Residue swaps in a 75-residue minibinder against an RHS repeat-associated core domain-containing protein

A phenylalanine near the end of a target helix, with a lysine right beside it, is the most distinctive feature of this site: a greasy aromatic face next to a positive charge. The target is an RHS repeat-associated core domain-containing protein from Mesoterricola sediminis, and the sequence used may be one domain of it.

Target sequence: MQARFYLPMYGRFASPDPARDQHFEDTQSWNIYSYVRNNPVMLFDATGQFARIAINGNNMVVTIPVSYAGAVTADRIMAFTQGVERLSQKVGDINVTFRVDTAADAKGGTTNIVNFIDKEGVSAVEPRGGQMVANIFCGSEPSNESLSETSGHEGLHFAGALDAYKIVDGIIVPNSESGGKDRLGNTDNRGKNDVMFDPKKGRVSPTDLKQMVNSATQKLFKKENPNGLSVPENEIKRKNDEKK

Starting binder sequence: DDDRDDFLRFLMRLLRRYGIDPRMFDEDDVRDFYPFARQLFGDRPFGDIDDDDEEFQENMLIAVLDRQLDKLLKQ

Structure prediction before any mutation:
């Protein structure tokens, strides 16, 4: 059981489809089987272009389809994959598994682009014409381990996790210190140990999971990558503007 | 009343559509969902909910899944 984090032993990046997943791939309007038989909650994108989430009991699987661009090497692909998938961990009572899915099953390609750049720079994810592009500056990574750390942080942006800090008057402040509740009553308690604050720390928190579920829900309905805004607040603002 | 009953019918349709077990939620959860739904839907009767209104369904699903995660994270 303790060896779950070495999953890409085959060099394959597409996850095997359990028998339960095959019926959801063929249906644009989901037909939900009887819930009394413990069917999983599926935040599923049939196109394979977006990150998706399956919840079955206490098990959550986050699948992130990616395409690679720029200065691609086998070592860099491995570092990205390991950087993301090794973040699989227990968060509260939830067992979270991250899977990187190299684009073979994505219809029309993916909207998540990993762009390896052979220069020094600050790695970040940015929107680009309906896609999210992780620009990973490999010249600033002294090792494959450092690249994996950066890749885990940037890769979780594809799943919908936001940075766990704000810049206030030029100072980086963790969200745990800037407090407050979202409109659902959640407090962002992510501190300096969260992977979305410091890639070297590797912790995934409850707030990260909620952001990912919000993002997967948006992708299910809107068919596009969200631009990092809080989903509930954005929808309330759009609805209120409609009433004007 | 009829408006609360109409909301409960909508909520049950939403849960079944997305495979969410309604037995995970108690009366306190439904009590908390109702004012959130009112904020989203405004003054309109919940009998007017159109199941093709993807904006309302998306936001209600976000709130429901947020509560489901709370229950799974606090166990």

The phenylalanine is the target's F221 and the lysine its K222. In the starting design, the binder's Y18 (helix 1) and E54, Q57, E58 and L61 (helix 3) all contact F221, and E58 also forms a salt bridge with K222. Further along helix 3, the binder's D66 and D70 pair with the target's K210, while L65, L69, L72 and L73 cover a greasy patch that includes the target's L43, V91, I94 and V213. Structures and outcomes alike are computed, not measured: each change in binding is a structure prediction model's judgement of that variant's interface. Each round makes one or more swaps in the current lead, the best design so far.

Round 1 combines D5R and M12Q, both in the binder's helix 1. The pair is expected to enhance affinity, and it becomes the current lead. Neither D5 nor R5 touches the target. M12 has no contact either, but Q12 sits against the target's W30 and Y33, and its side chain hydrogen-bonds to the backbone of Y33. The binder shifts, bringing its L8 and V30 onto W30. The new polar contact probably helps, though the pair is not tested separately.

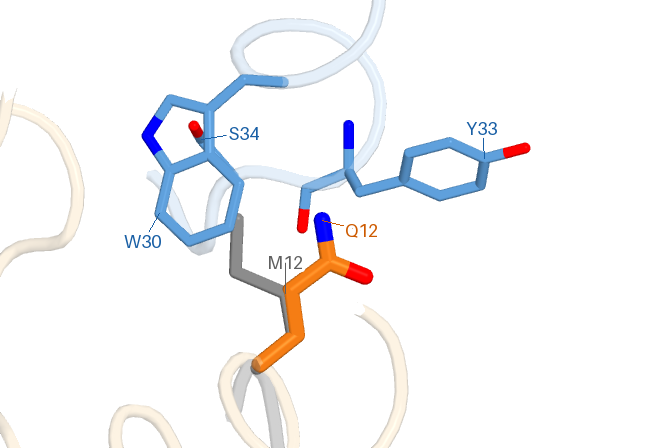
Close-up of M12Q with the target's W30, Y33 and S34 in blue, the new side chain in orange and the old one, from the old binder laid onto the new pose, in gray. Dashes in these pictures mark polar contacts in a single prediction; a bond that most other predictions lack is treated as absent in the text.

Round 2 makes four swaps: L8I and Y18F in helix 1, L72Q and L73M near the end of helix 3. The predicted effect is positive, and all four are carried forward. I8 loses the contact with the target's W30, while F18 settles on L220 and F221, which Y18 only grazed. Q72 keeps I94 and adds side-chain hydrogen bonds to N58 and to the backbone of G57, plus a backbone-to-backbone bond with D93. M73 keeps V91, I94 and P206 and reaches L209 and K210. The gain may come from pairing polar with polar and greasy with greasy, but no single swap can claim it.

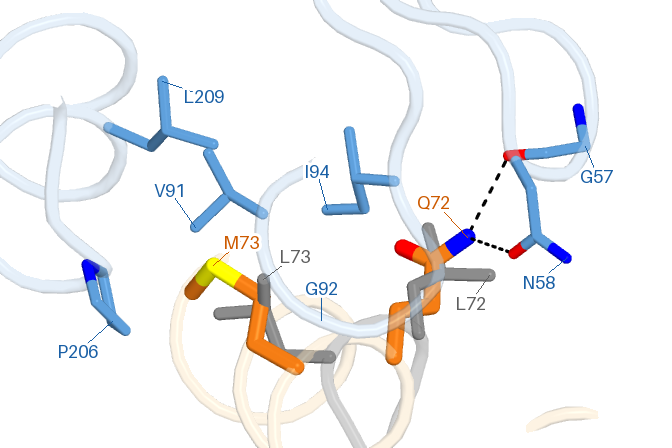
Close-up of L73M and L72Q, the old binder laid onto the new pose, with the target's G57, N58, V91, G92, I94, P206 and L209.

Round 3 pairs L15M in helix 1 with E58R in helix 3. Affinity is expected to fall sharply, so the current lead stays. L15 has no target contact, whereas E58 lies against the target's Q218, F221 and K222. The variant's placement is too uncertain for its new contacts to be read. Arginine would put a positive charge near K222, a likely source of repulsion.

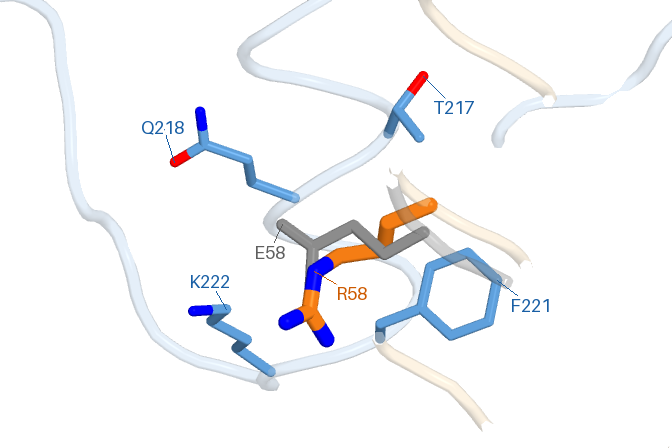
Close-up of E58R, the variant laid onto the earlier design's pose, with the target's T217, Q218, F221 and K222.

Round 4 brings together R23W in a loop and Q57E, E58H and L65F in helix 3. The predicted effect is strongly negative, and the lead is kept. R23 is free of the target, Q57 touches F221, E58 covers Q218, F221 and K222, and L65 fills in against L43 and V213. Again the model gives no reliable placement. Phenylalanine may be too bulky for L65's place, but four swaps together leave the blame open.

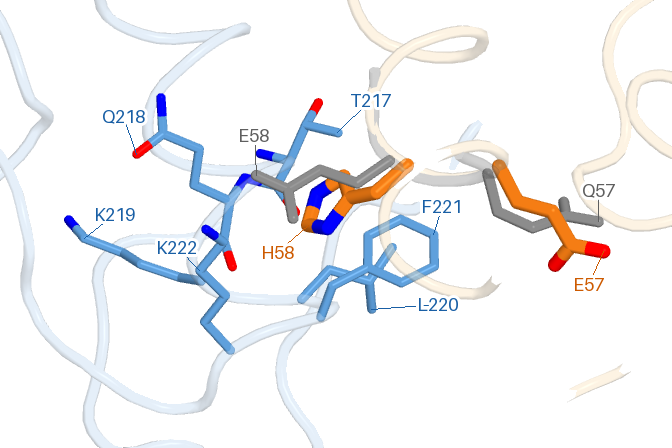
Close-up of E58H and Q57E, the variant laid onto the earlier design's pose, with the target's T217, Q218, K219, L220, F221 and K222.

Round 5 swaps R4Y in helix 1 and V30W in helix 2. Together they are expected to reduce affinity by a wide margin, and the lead does not change. None of the four side chains, old or new, has a lasting contact with the target, although the binder's pose moves. The contacts do not explain the size of the loss.

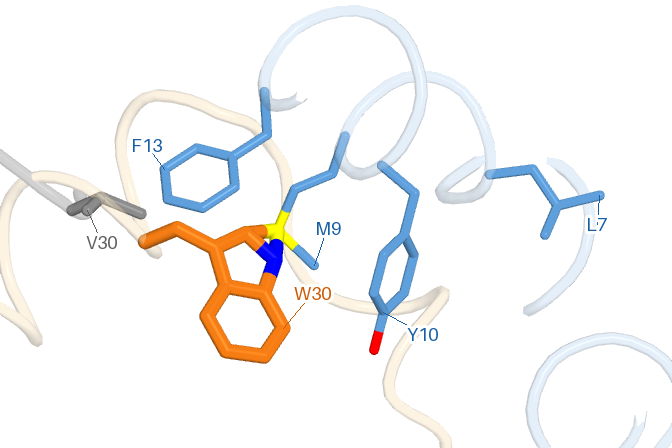
Close-up of V30W with the target's L7, M9, Y10 and F13.

Round 6 tries D6I and L11H in helix 1 with L65F and L69V in helix 3. A large drop in affinity is predicted, and the current lead stands. D6 and L11 do not touch the target. L65 rests on the target's L43 and V213, and L69 on K210 and V213. No trustworthy pose comes back, so the new contacts are unknown. A change of side-chain size at both leucines may spoil the fit, though the helix 1 swaps could also contribute.

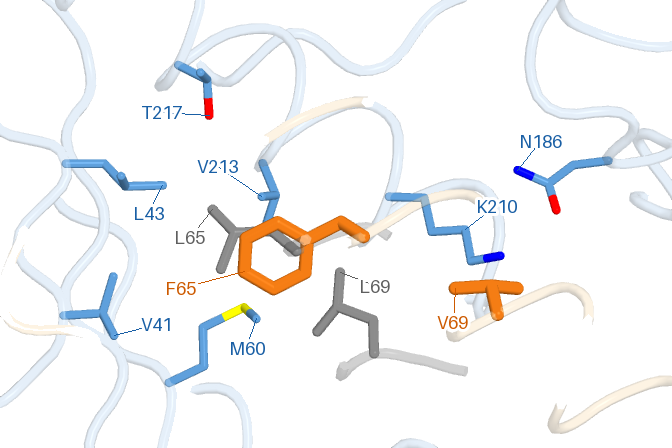
Close-up of L65F and L69V, the variant laid onto the earlier design's pose, with the target's V41, L43, M60, N186, K210, V213 and T217.

Round 7 makes F36L in helix 2 and E54M, D66Y and D70T in helix 3. The model expects much weaker binding, and these swaps are dropped. F36 touches the target's L184 and E54 touches F221. D66 has a salt bridge with K210 and a hydrogen bond to N186, despite the like charge of D182 nearby, and D70 also pairs with K210. The variant has no dependable pose. Losing both negative charges that face K210 is a plausible cause, but not an isolated one.

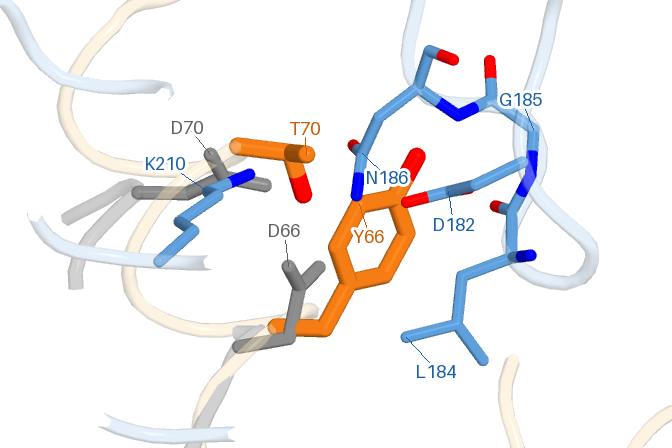
Close-up of D66Y and D70T, the variant laid onto the earlier design's pose, with the target's D182, L184, G185, N186 and K210.

Round 8 applies R4S in helix 1, D21E and P22D in the loop after it, and E58A in helix 3. The predicted effect is negative and large; the lead remains. R4 and S4 are both clear of the target, and D21 and P22 give up only faint touches on V36 and M9. A58 keeps F221 but loses Q218 and K222. New contacts from the binder's I20 to V41, M24 to I55 and L40 to L184 do not make up for this. The missing negative charge beside K222 may matter most.

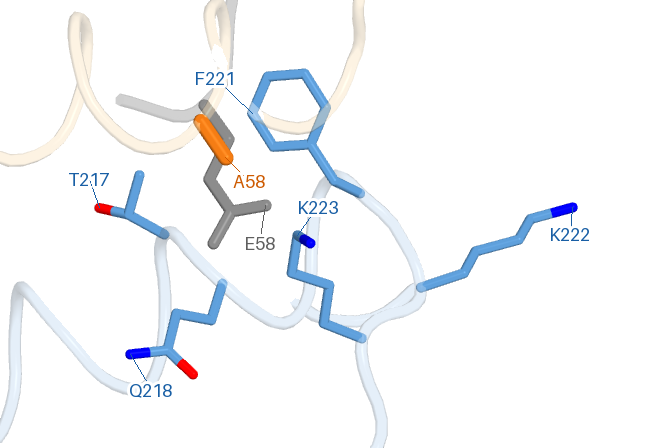
Close-up of E58A with the target's T217, Q218, F221, K222 and K223.

Round 9 takes F25M in a loop and E54Q, E58S and D66S in helix 3. Affinity is again expected to drop steeply, and the lead is retained. M25 leaves the target's M9 for W30, Q54 only grazes F221, and S58 holds F221 alone. S66 loses the salt bridge with K210 and the hydrogen bond to N186, keeping faint contact with K210 and N214. The binder's I20 and L65 gain V41, and L61 gains F221. Small, uncharged serines probably serve poorly beside the target's lysines.

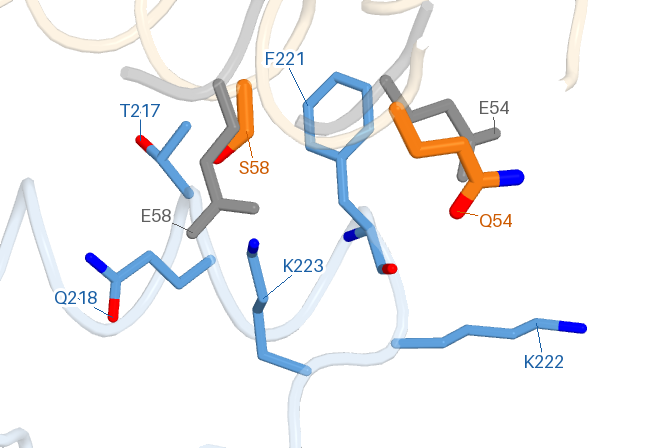
Close-up of E58S and E54Q with the target's T217, Q218, F221, K222 and K223.

Round 10 joins E27D in helix 2 with E58H in helix 3. The pair is predicted to weaken binding greatly, leaving the lead in place. The shorter D27 no longer reaches the target's Y10. H58 touches T217, Q218 and F221 but not K222. L61 gains F221, while I62 loses N214 and D66 loses L184 and its hydrogen bond to N186. Removing the acid at 58 fits the loss, though E27D may share in it.

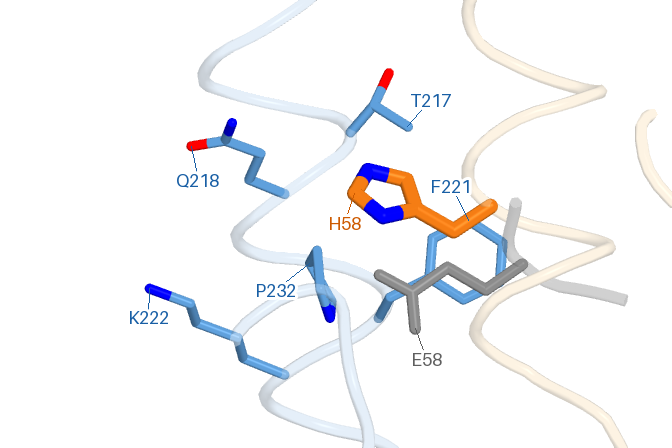
Close-up of E58H with the target's T217, Q218, F221, K222 and P232.

Round 11 combines A63S in helix 3 with Q75L at the binder's last residue. A severe loss of affinity is predicted, and the lead holds. S63 grazes the target's L184 just as A63 does. L75 moves from D93 to P206, while the binder's K74 takes up D93 with a salt bridge and M24 gains V41. E58 loses K222. With gains and losses so mixed, the contacts do not account for so large a fall.

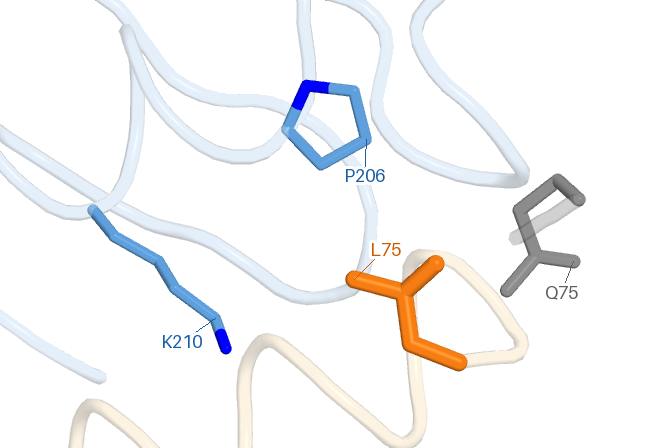
Close-up of Q75L, the old binder laid onto the new pose, with the target's P206 and K210.

Round 12 sets E54N beside Q75E. Predicted affinity is essentially unchanged, and the current lead is kept. N54 still covers the target's F221, so an acid is not needed there. E75 has only a faint hold on D93, perhaps because both are negative. E58 loses its contact with K222 here too, so that loss alone need not be costly.

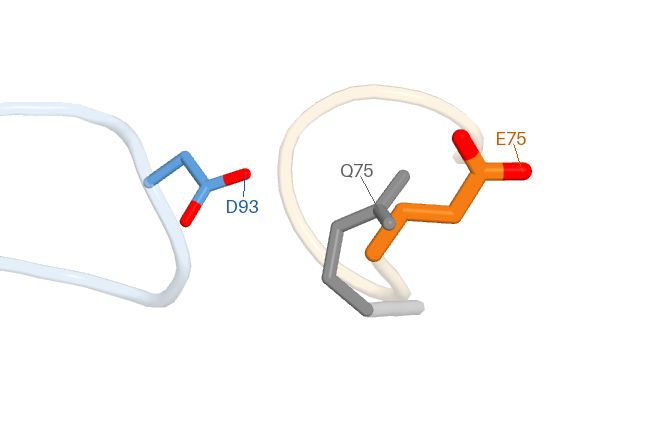
Close-up of Q75E, the old binder laid onto the new pose, with the target's D93.

Round 13 makes R17F in helix 1, D26E in a loop, and E54L and L61Y in helix 3. The predicted effect is heavily negative, so nothing is carried forward. R17 only brushes the target's F221 and D26 only brushes M9 and Y10, while E54 lies on F221 and L61 on T217. The new pose cannot be trusted. Tyrosine may be too large for L61's place, but the round does not single it out.

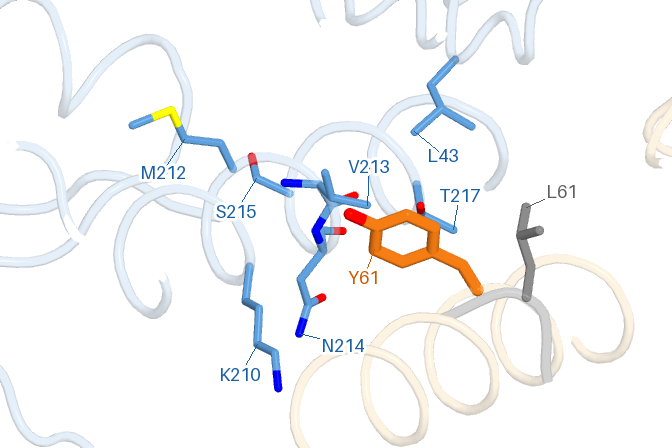
Close-up of L61Y, the variant laid onto the earlier design's pose, with the target's L43, K210, M212, V213, N214, S215 and T217.

Round 14 swaps D6R and Q12R in helix 1, I20V in a loop and Q72L in helix 3. It is expected to reduce affinity, and the lead stays. R6 is as free of the target as D6, R12 loses F5, and V20 loses a light touch on V41. L72 keeps I94 but none of Q72's hydrogen bonds to G57, N58 and D93. E58 also loses K222, and M73 loses L209. A greasy side chain cannot replace Q72's polar bonds, which probably contributes.

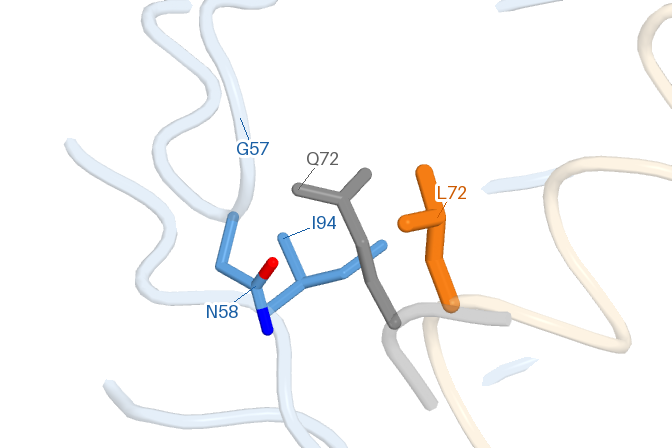
Close-up of Q72L with the target's G57, N58 and I94.

Round 15 brings in R4Q and R16S in helix 1, P22F in a loop and L69I in helix 3. Much lower affinity is predicted, and the lead is unchanged. Positions 4 and 16 make no contact before or after, and F22 loses a slight touch on M9. I69 keeps K210 and V213 and adds I94 and L209. The binder's I20, L40 and M73 gain V41, L184 and G92, but E58 loses K222 and Q72 loses its side-chain bonds to G57 and N58. Those lost polar bonds may outweigh the added greasy contact.

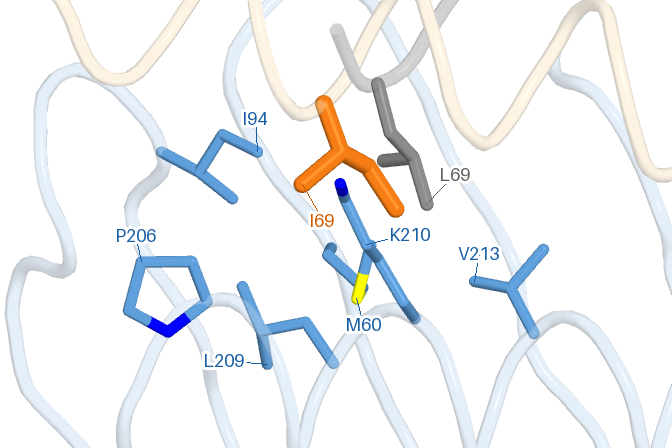
Close-up of L69I with the target's M60, I94, P206, L209, K210 and V213.

Round 16 pairs I8W in helix 1 with V30M in helix 2. The predicted effect is negative, and the lead is not replaced. I8 and V30 are both clear of the target. W8 lies against the target's F24 and W30, and M30 lightly meets W30. The pose shifts, and the added aromatic contact does not bring better predicted binding; the contacts do not show why.

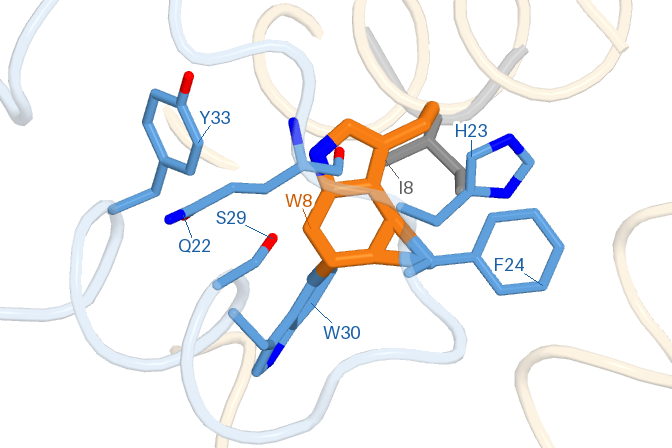
Close-up of I8W, the old binder laid onto the new pose, with the target's Q22, H23, F24, S29, W30 and Y33.

The overall best is therefore the design from round 2, which carries D5R, L8I, M12Q, Y18F, L72Q and L73M.

Final binder sequence: DDDRRDFIRFLQRLLRRFGIDPRMFDEDDVRDFYPFARQLFGDRPFGDIDDDDEEFQENMLIAVLDRQLDKQMKQ

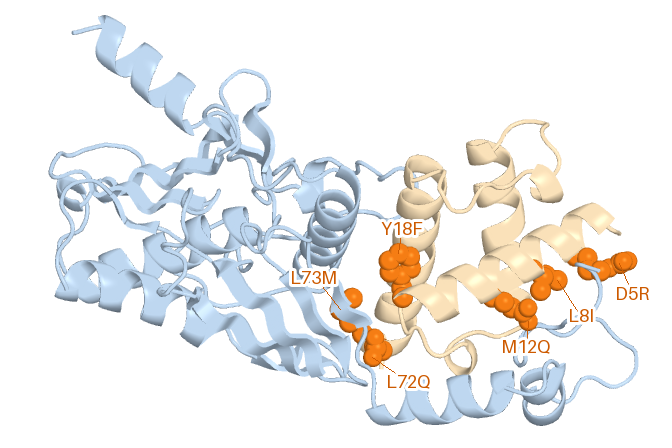
The whole final complex, target in pale blue and binder in pale orange, with the side chains that differ from the start as orange spheres.

What the predictions favor is a third helix that matches the target's mix of charge and grease. Around F221 and K222, they favor glutamate at binder position 58: arginine, histidine, alanine and serine all come with large predicted losses, though always alongside other swaps. Position 54 is more tolerant, since asparagine, with Q75E, costs nothing. Phenylalanine at 18 suits the greasy surface of L220 and F221.

At K210, acids at 66 and 70 are the safer choice, as the rounds that remove them fare far worse. Against L43, K210 and V213, leucine is favored at 65 and 69; phenylalanine at 65, and valine or isoleucine at 69, appear only in variants with large predicted losses. At 72, glutamine's polar side chain suits G57 and N58, and leucine belongs to the weaker design both times the two are exchanged. Methionine at 73 suits the greasy patch around I94 and P206.

The things to avoid are a positive charge facing K222, the loss of acids facing K210, and bulk where leucine already fits. Extra contact is no guarantee either, as the tryptophan at position 8 shows. Since most swaps are tested in company, these are leanings, not proven rules.